# Designing a minibinder for a putative Corynebacterium transcriptional regulator

The target was a putative transcriptional regulator from Corynebacterium, or possibly one domain of it: MRVTKEISKKLSVLSAECACIEGRCSLPDHDADRMALVFKALSDPVRFRIYHFIASNNGGSVCTCHMPEVFGITQPTLSYHLKRLVKAGLVTREMQGKWAHFSIATHSVGQIQTFLDDVLAAAHQPELESVI

The starting design was an 86-residue minibinder: SAEEEEIKMRVRFAITFAADLLELMEKKAAGDLEPPGLEEMDFADLFEELQEIIPNVAEDLTGEQYKEFMEAITPMLEKMKELLAQ

This is the structural model for those sequences.
């Protein structure tokens, strides 16, 4: 088993000939786990629409008191979705008076945007095109 | 008054939250919870949230309003405790 794993590890390094220039094709485990959590949180259509609704509030925060009617769900179901979004770092929760309010965690969204921009930039490297 | 309407809205919110949560928990216990993506719902966490809402609402109620509110919500809380203990 140990020898087989070592051989597989060496072969996987060699198999990355087009996408790995100077060892840049690996993503740290922590960053990969965070991105996976983010995309998993947005993979539910109802939760995605809730996220977008919060984002559409002109930079302010949103009280949840009327949101169930907009989405045709109950308040506990809405709370469940919001907790998933908070755990993924996509929204922040704050009590304003006696009501919970939610707003977009803009720093975290900026990190996702940077990740996607880096992926796109890496895919357009001229040296990859010239090797063909 | 605006204050009285706010208090009424918060009472309605708490009662509705409790009733809806209890119904979801009863459906899960019966094997009837149907909405997709809800199988991972954390009912213990939602029950804890409800228990945070109740004192927030109750602190602004008069003696009679408080009694009526607690009489309405307590049976639902006891049923939810029973379902979570299973």
């Amino acid at each position: 088993m140990r020898v087989t794993k070592e051989i597989s590890k060496k072969l996987s390094v060699l198999s990355a000939e087009c996408a790995c220039i100077e060892g840049r094709c690996s993503l740290p485990d922590h960053d990969a786990d965070r991105m996976a959590l983010v995309f998993k949180a947005l993979s539910d259509p109802v939760r995605f629409r809730i996220y977008h609704f919060i984002a559409s509030n002109n930079g302010g925060s949103v009280c949840t008191c009327h949101m169930p009617e907009v989405f045709g769900i109950t308040q506990p179901t809405l709370s469940y979705h919001l907790k998933r979004l908070v755990k993924a770092g996509l929204v922040t929760r704050e009590m304003q008076g006696k009501w919970a309010h939610f707003s977009i965690a803009t720093h975290s969204v900026g990190q996702i945007q940077t990740f996607l921009d880096d992926v796109l930039a890496a895919a357009h490297q001229p040296e990859l095109e010239s090797v063909i | 008054s605006a204050e009285e309407e706010e208090i009424k809205m918060r009472v309605r919110f708490a009662i509705t939250f409790a009733a809806d949560l209890l119904e979801l928990m009863e459906k899960k216990a019966a094997g009837d919870l149907e909405p997709p993506g809800l199988e991972e719902m954390d009912f213990a966490d939602l029950f804890e949230e409800l228990q945070e809402i109740i004192p927030n609402v109750a602190e602004d109620l008069t003696g009679e309003q408080y009694k009526e509110f607690m009489e309405a919500i307590t049976p639902m809380l006891e049923k939810m405790k029973e379902l979570l203990a299973q």

All structures and binding outcomes here came from computational prediction, not from measurement.

## The helices facing Pro76, Lys83 and Trp99 of the target

The first variant combined E6L, D20E, D45E and E59N. On the binder's first helix, Glu6 had hydrogen-bonded to target Trp99, and Asp20 had rested against target Thr74 and Pro76. On its second, Asp45 and Glu59 had formed salt bridges with target Lys83 and Lys98, respectively. Predicted binding was reduced, and the starting design remained the incumbent.

Binder Glu20 gained a hydrogen bond to the backbone of target Gln75, and Glu45 paired with target Arg84 and Lys87. However, Leu6 and Asn59 found no lasting partners, and binder Glu40 lost its bridge to Arg84. These losses probably outweighed the gains.

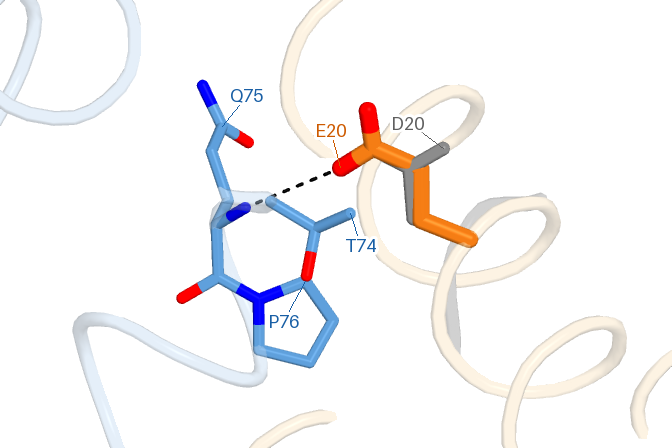
D20E is shown with the old side chain in gray, the new one in orange, and target Thr74, Gln75 and Pro76 in blue. These views use one predicted model apiece and draw its polar contacts as dashes; the text counts only contacts that most of the models share.

M41F and E49A came next. Met41, in the binder's loop, had touched target Thr77 and Tyr80, while Glu49 had hydrogen-bonded to target Ser79 and paired with Lys83. Predicted affinity fell sharply. Phe41 kept the methionine's partners, but Ala49 made no stable contact, so the missing carboxylate was the likelier cause.

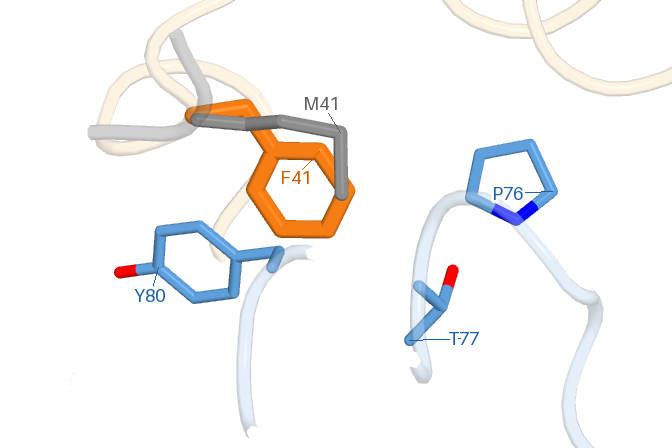
M41F is shown beside target Pro76, Thr77 and Tyr80.

D20M and D42I made two acidic binder positions hydrophobic. Asp20 had lain against target Thr74 and Pro76, and Asp42 in the loop had only grazed target Tyr80. The variant greatly underperformed the incumbent in silico. It could not be placed reliably on the target, so no contacts were available to explain the decline.

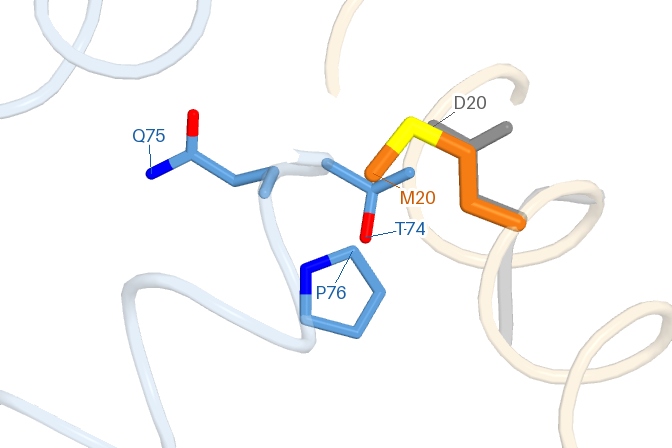
D20M is laid onto the earlier design's pose, near target Thr74, Gln75 and Pro76.

Another variant carried R10H, F17R, L21A and E40Q. Binder Arg10 had leaned on target Lys98 and Trp99, Phe17 had covered target Gln75, Pro76 and Ser79, and Leu21 had met the same proline. Binder Glu40 had paired with target Arg84. Predicted binding was much reduced, and no dependable complex emerged. Placing a charge at position 17 while shortening Leu21 may have spoiled the nonpolar cover over Pro76, although no swap was isolated.

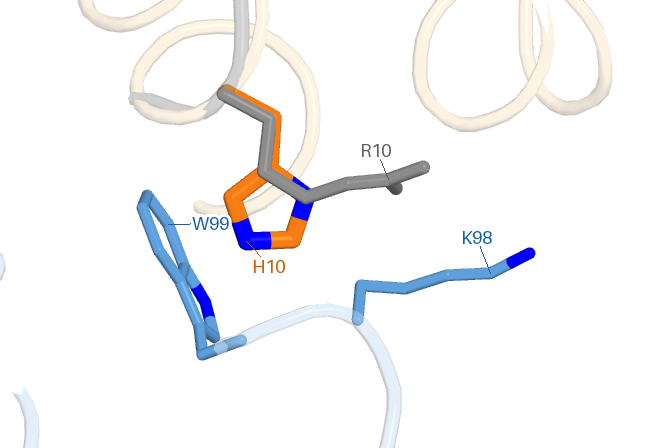
R10H is overlaid on the earlier design's pose, with target Lys98 and Trp99.

M9L, F17L, L46G and E59D were tried together. Binder Met9 had touched target Trp99, Phe17 the patch around target Pro76, and Leu46 target Ser79, Tyr80 and Lys83. Binder Glu59 had bridged to target Lys98. Predicted affinity fell steeply, leaving the binding mode uncertain. Shorter side chains may have fallen short of their partners, and glycine could also have loosened the second helix.

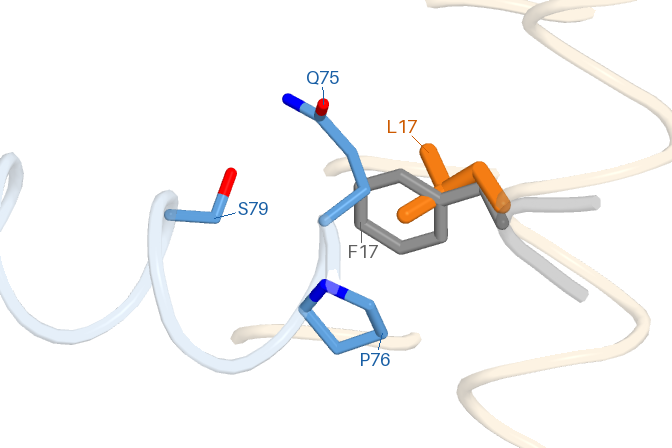
F17L appears with target Gln75, Pro76 and Ser79.

E6R and E59L replaced the binder glutamates that had engaged target Trp99 and Lys98. This variant underperformed in silico. Neither new side chain held on to the target, and binder Glu40 lost its bridge to target Arg84, although binder Asn56 gained a backbone hydrogen bond with Lys98. The resemblance to the first variant suggested that an acid was useful at one or both positions, since a carboxylate can accept a hydrogen bond from tryptophan or pair with lysine.

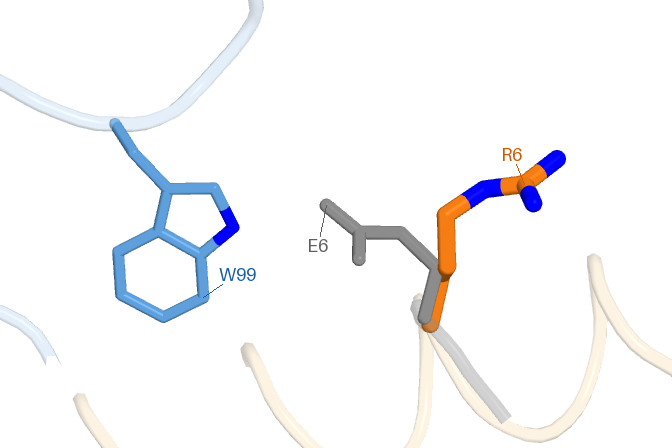
E6R is shown with target Trp99.

## The loop at target Tyr80 and the flanking helices

F13Y and G37H altered the binder's first helix and loop. Phe13 had sat against target Gln75 and Trp99, and Gly37 had made a backbone hydrogen bond to target Tyr80. Predicted binding improved, and this variant became the incumbent.

Tyr13 kept the same partners, whereas His37 hydrogen-bonded to target Asp44 and lay against Tyr80 and His81. Binder Leu24 now reached target Pro76 and binder Glu40 engaged Tyr80, while binder Met41 and Leu46 lost touch with target Thr77 and Tyr80, respectively. The histidine ring, able both to pack and to hydrogen-bond, plausibly extended the interface, but its effect could not be separated from the tyrosine's.

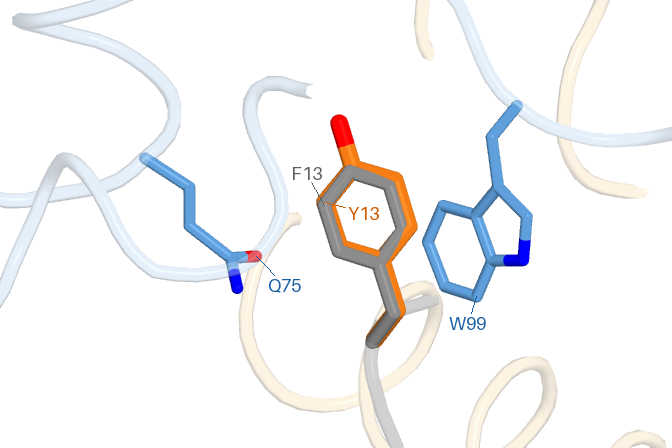
F13Y is shown next to target Gln75 and Trp99.

On this background came R10E, L24K, E49S and E59D. Binder Arg10 had touched target Trp99 and the similarly charged Lys98, and Leu24 had touched target Pro76. Binder Glu49 had engaged target Ser79 and Lys83, and Glu59 target Lys98. Predicted affinity fell far below the incumbent's, with no credible bound arrangement. Any relief of repulsion at position 10 may have been overwhelmed by a charge beside the proline and by shorter side chains facing the lysines.

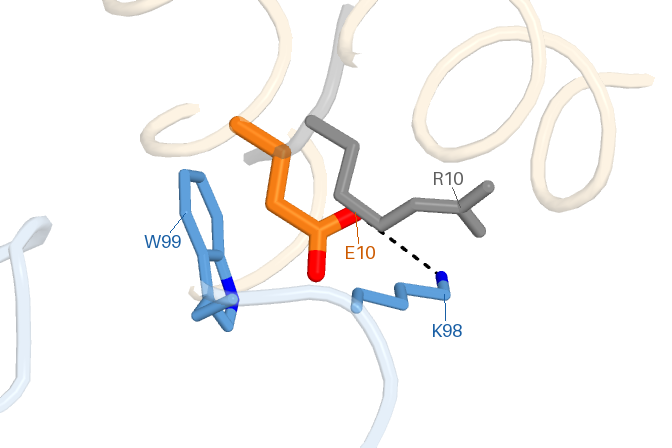
R10E appears with target Lys98 and Trp99.

The next swaps were T16M, L21F, L24F and E40G. Binder Thr16 had touched target Gln75, both leucines had met target Pro76, and Glu40 had held target Tyr80 and Arg84. Predicted binding was greatly reduced.

Both phenylalanines still reached Pro76, and Phe24 added target Thr74, but Met16 had no lasting contact and Gly40 merely brushed Tyr80. Binder His37 lost its partners, while its neighbours Leu38 and Glu39 met Tyr80 instead. Removing the Glu40 side chain may have let the loop slip into a less favorable arrangement.

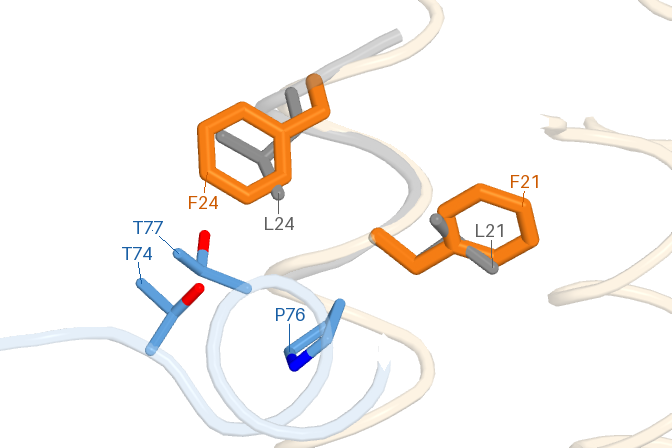
L24F and L21F are shown with target Thr74, Pro76 and Thr77.

E6D shortened the binder acid that had hydrogen-bonded to target Trp99, and R12E reversed a first-helix charge with no regular target partner. Predicted binding was essentially unchanged, and the incumbent was kept. Asp6 preserved the hydrogen bond, suggesting that either acid could serve. Binder Leu24 and His37 lost some contacts without evident cost.

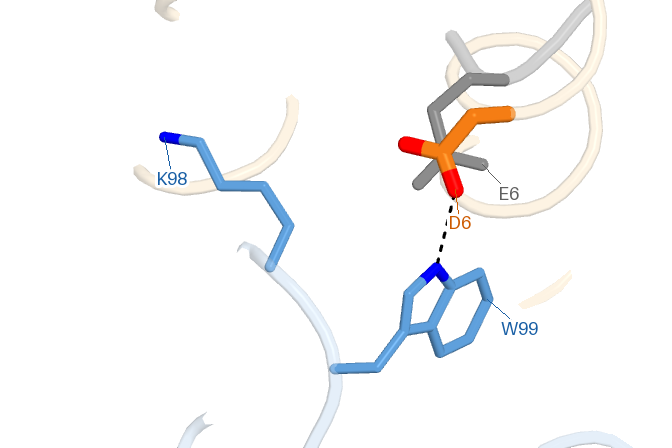
E6D is shown near target Lys98 and Trp99.

## The target's lysines and the Thr74–Pro76 patch

E49Y and E59Q removed two charges from the binder's second helix. Glu49 had bonded to target Ser79 and Lys83, and Glu59 to target Lys98. In silico, the variant underperformed by a wide margin. Tyr49 only skimmed target Ser79 and Arg93, Gln59 scarcely met Lys98, and binder Leu46 came away from Lys83. Neutral polar groups apparently could not stand in for the salt bridges.

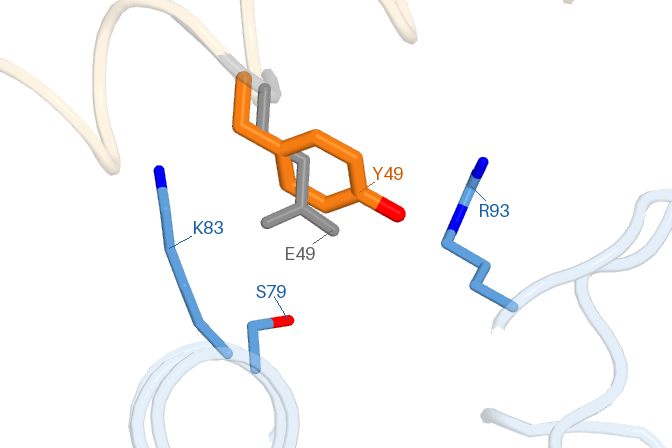
E49Y appears with target Ser79, Lys83 and Arg93.

E6D was then combined with D20S, K28R and E82A. Binder Glu6 had bonded to target Trp99 and Asp20 had touched target Thr74 and Pro76. Lys28 and Glu82, on the binder's first and third helices, had made no persistent contact. Predicted affinity rose, and all four swaps passed into the new incumbent.

Asp6 and Ser20 kept their predecessors' partners, and Arg28 and Ala82 stayed out of the interface. Elsewhere, binder Tyr13 reached target Pro68, and Thr16 hydrogen-bonded to target Gln75. Binder His37 gained a hydrogen bond to target Tyr80 but left His81. A small, uncharged serine may have let the first helix settle more snugly, although the gain could not be assigned to one swap.

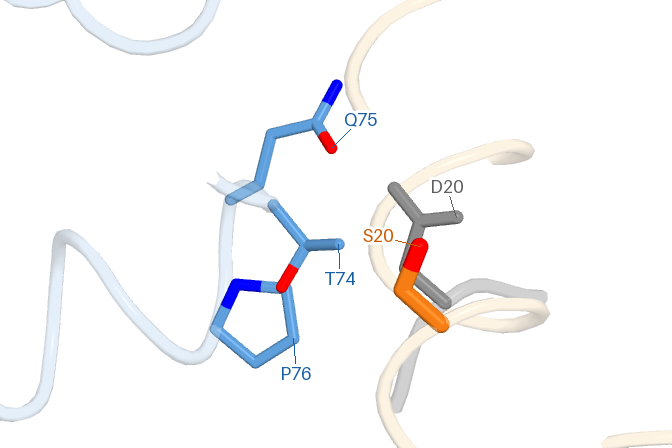
D20S is shown beside target Thr74, Gln75 and Pro76.

Y13N was paired with E49Y. Binder Tyr13 had spanned target Pro68, Gln75 and Trp99, and Glu49 had again held target Ser79 and Lys83. A large fall in predicted affinity followed. Asn13 retained Gln75 and Trp99 and added a backbone hydrogen bond with the former, but lost Pro68. Tyr49 lay against Ser79 and Lys83 without the glutamate's polar bonds, and binder Leu46 lost Lys83, as in the previous E49Y variant. That repetition implicated position 49, though losing the ring at 13 may also have mattered.

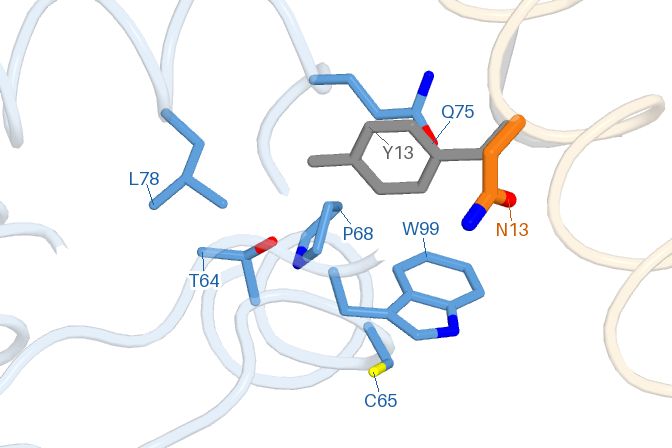
Y13N is shown among target Thr64, Cys65, Pro68, Gln75, Leu78 and Trp99.

S20A, L21M, D45L and N56F made the binder's face more hydrophobic. Ser20 had touched target Thr74 and, with Leu21, target Pro76. Binder Asp45 had paired with target Lys83, and Asn56 had rested on target Lys98. Predicted binding was severely reduced, and the complex had no trustworthy geometry. Nonpolar groups were perhaps poor company for the two lysines, particularly where one replaced a salt-bridging acid.

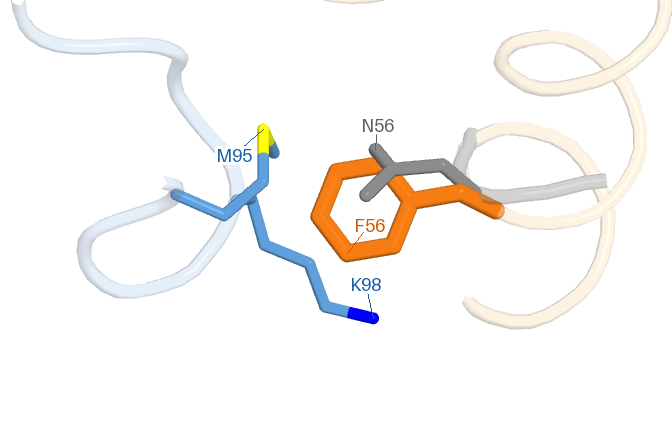
N56F is laid onto the earlier design's pose, near target Met95 and Lys98.

## Across the binding face and away from it

F17Q, H37T, E40I and E59K were spread along the interface. Binder Phe17 had covered target Gln75, Pro76 and Ser79, and His37 had bonded to target Asp44 and Tyr80. Binder Glu40 had engaged target Tyr80 and Arg84, and Glu59 target Lys98. The variant heavily underperformed in silico and had no well-defined placement. Possible causes included the lost aromatic surface, the lost loop bonds and a positive charge facing Lys98.

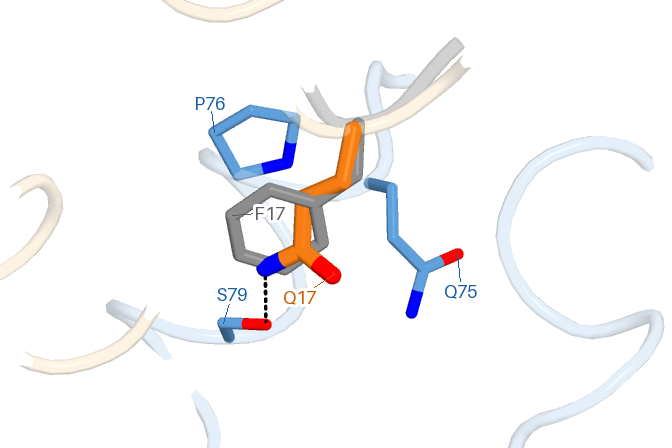
F17Q appears with target Gln75, Pro76 and Ser79.

I53M and I73L changed residues on the binder's second and third helices that had no sustained contact with the target. Predicted binding stayed about the same, and neither swap was retained. The new side chains also stayed clear of the target, which probably explained why these conservative changes mattered little.

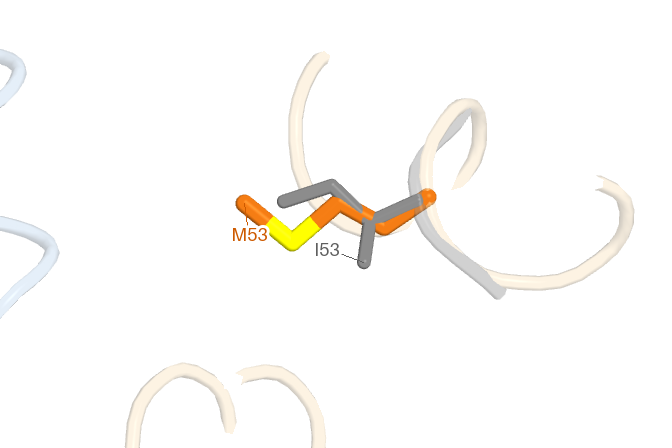
I53M is shown with no target residue near enough to be drawn.

## The interface as a whole

The best design carried E6D, F13Y, D20S, K28R, G37H and E82A, had a confidently modelled interface, and outperformed the starting design in silico: SAEEEDIKMRVRYAITFAASLLELMEKRAAGDLEPPHLEEMDFADLFEELQEIIPNVAEDLTGEQYKEFMEAITPMLEKMKALLAQ

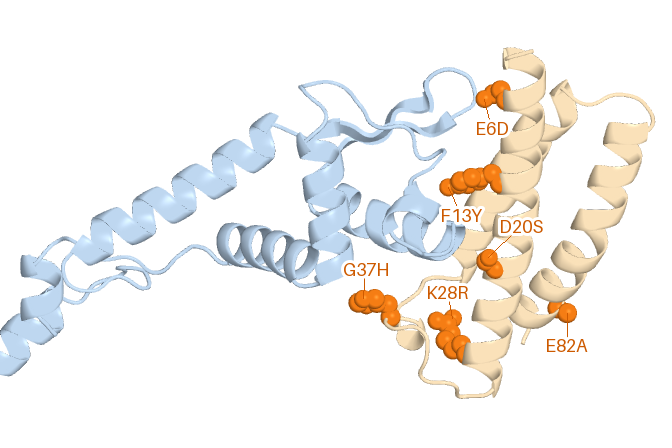
The whole final complex is shown with the target in pale blue, the binder in pale orange, and side chains that differ from the start as orange spheres.

Because swaps always came in groups, preferences at single positions remained inferences. On the binder's first helix, the predictions favored Phe17, Leu21 and Leu24 as nonpolar cover for target Pro76, with a small polar serine at position 20 and Thr16 bonding to target Gln75. Around target Trp99 they favored an aromatic tyrosine at binder position 13 and either acid at 6, alongside Met9 and Arg10.

In the binder's loop, they favored His37 and Glu40 as hydrogen-bonding partners for target Tyr80, reaching also to target Asp44 and Arg84, with binder Met41 packed nearby. On the second helix, they favored acids: Asp45 and Glu49, supported by Leu46, for target Lys83, and Glu59 and Asp60 for target Lys98.

The predictions argued against neutralizing those acids, putting positive charges beside target Pro76, or cutting contacting side chains back to glycine. Every variant that replaced binder Phe17, Leu21, Glu40 or Glu49 suffered a large loss of predicted binding.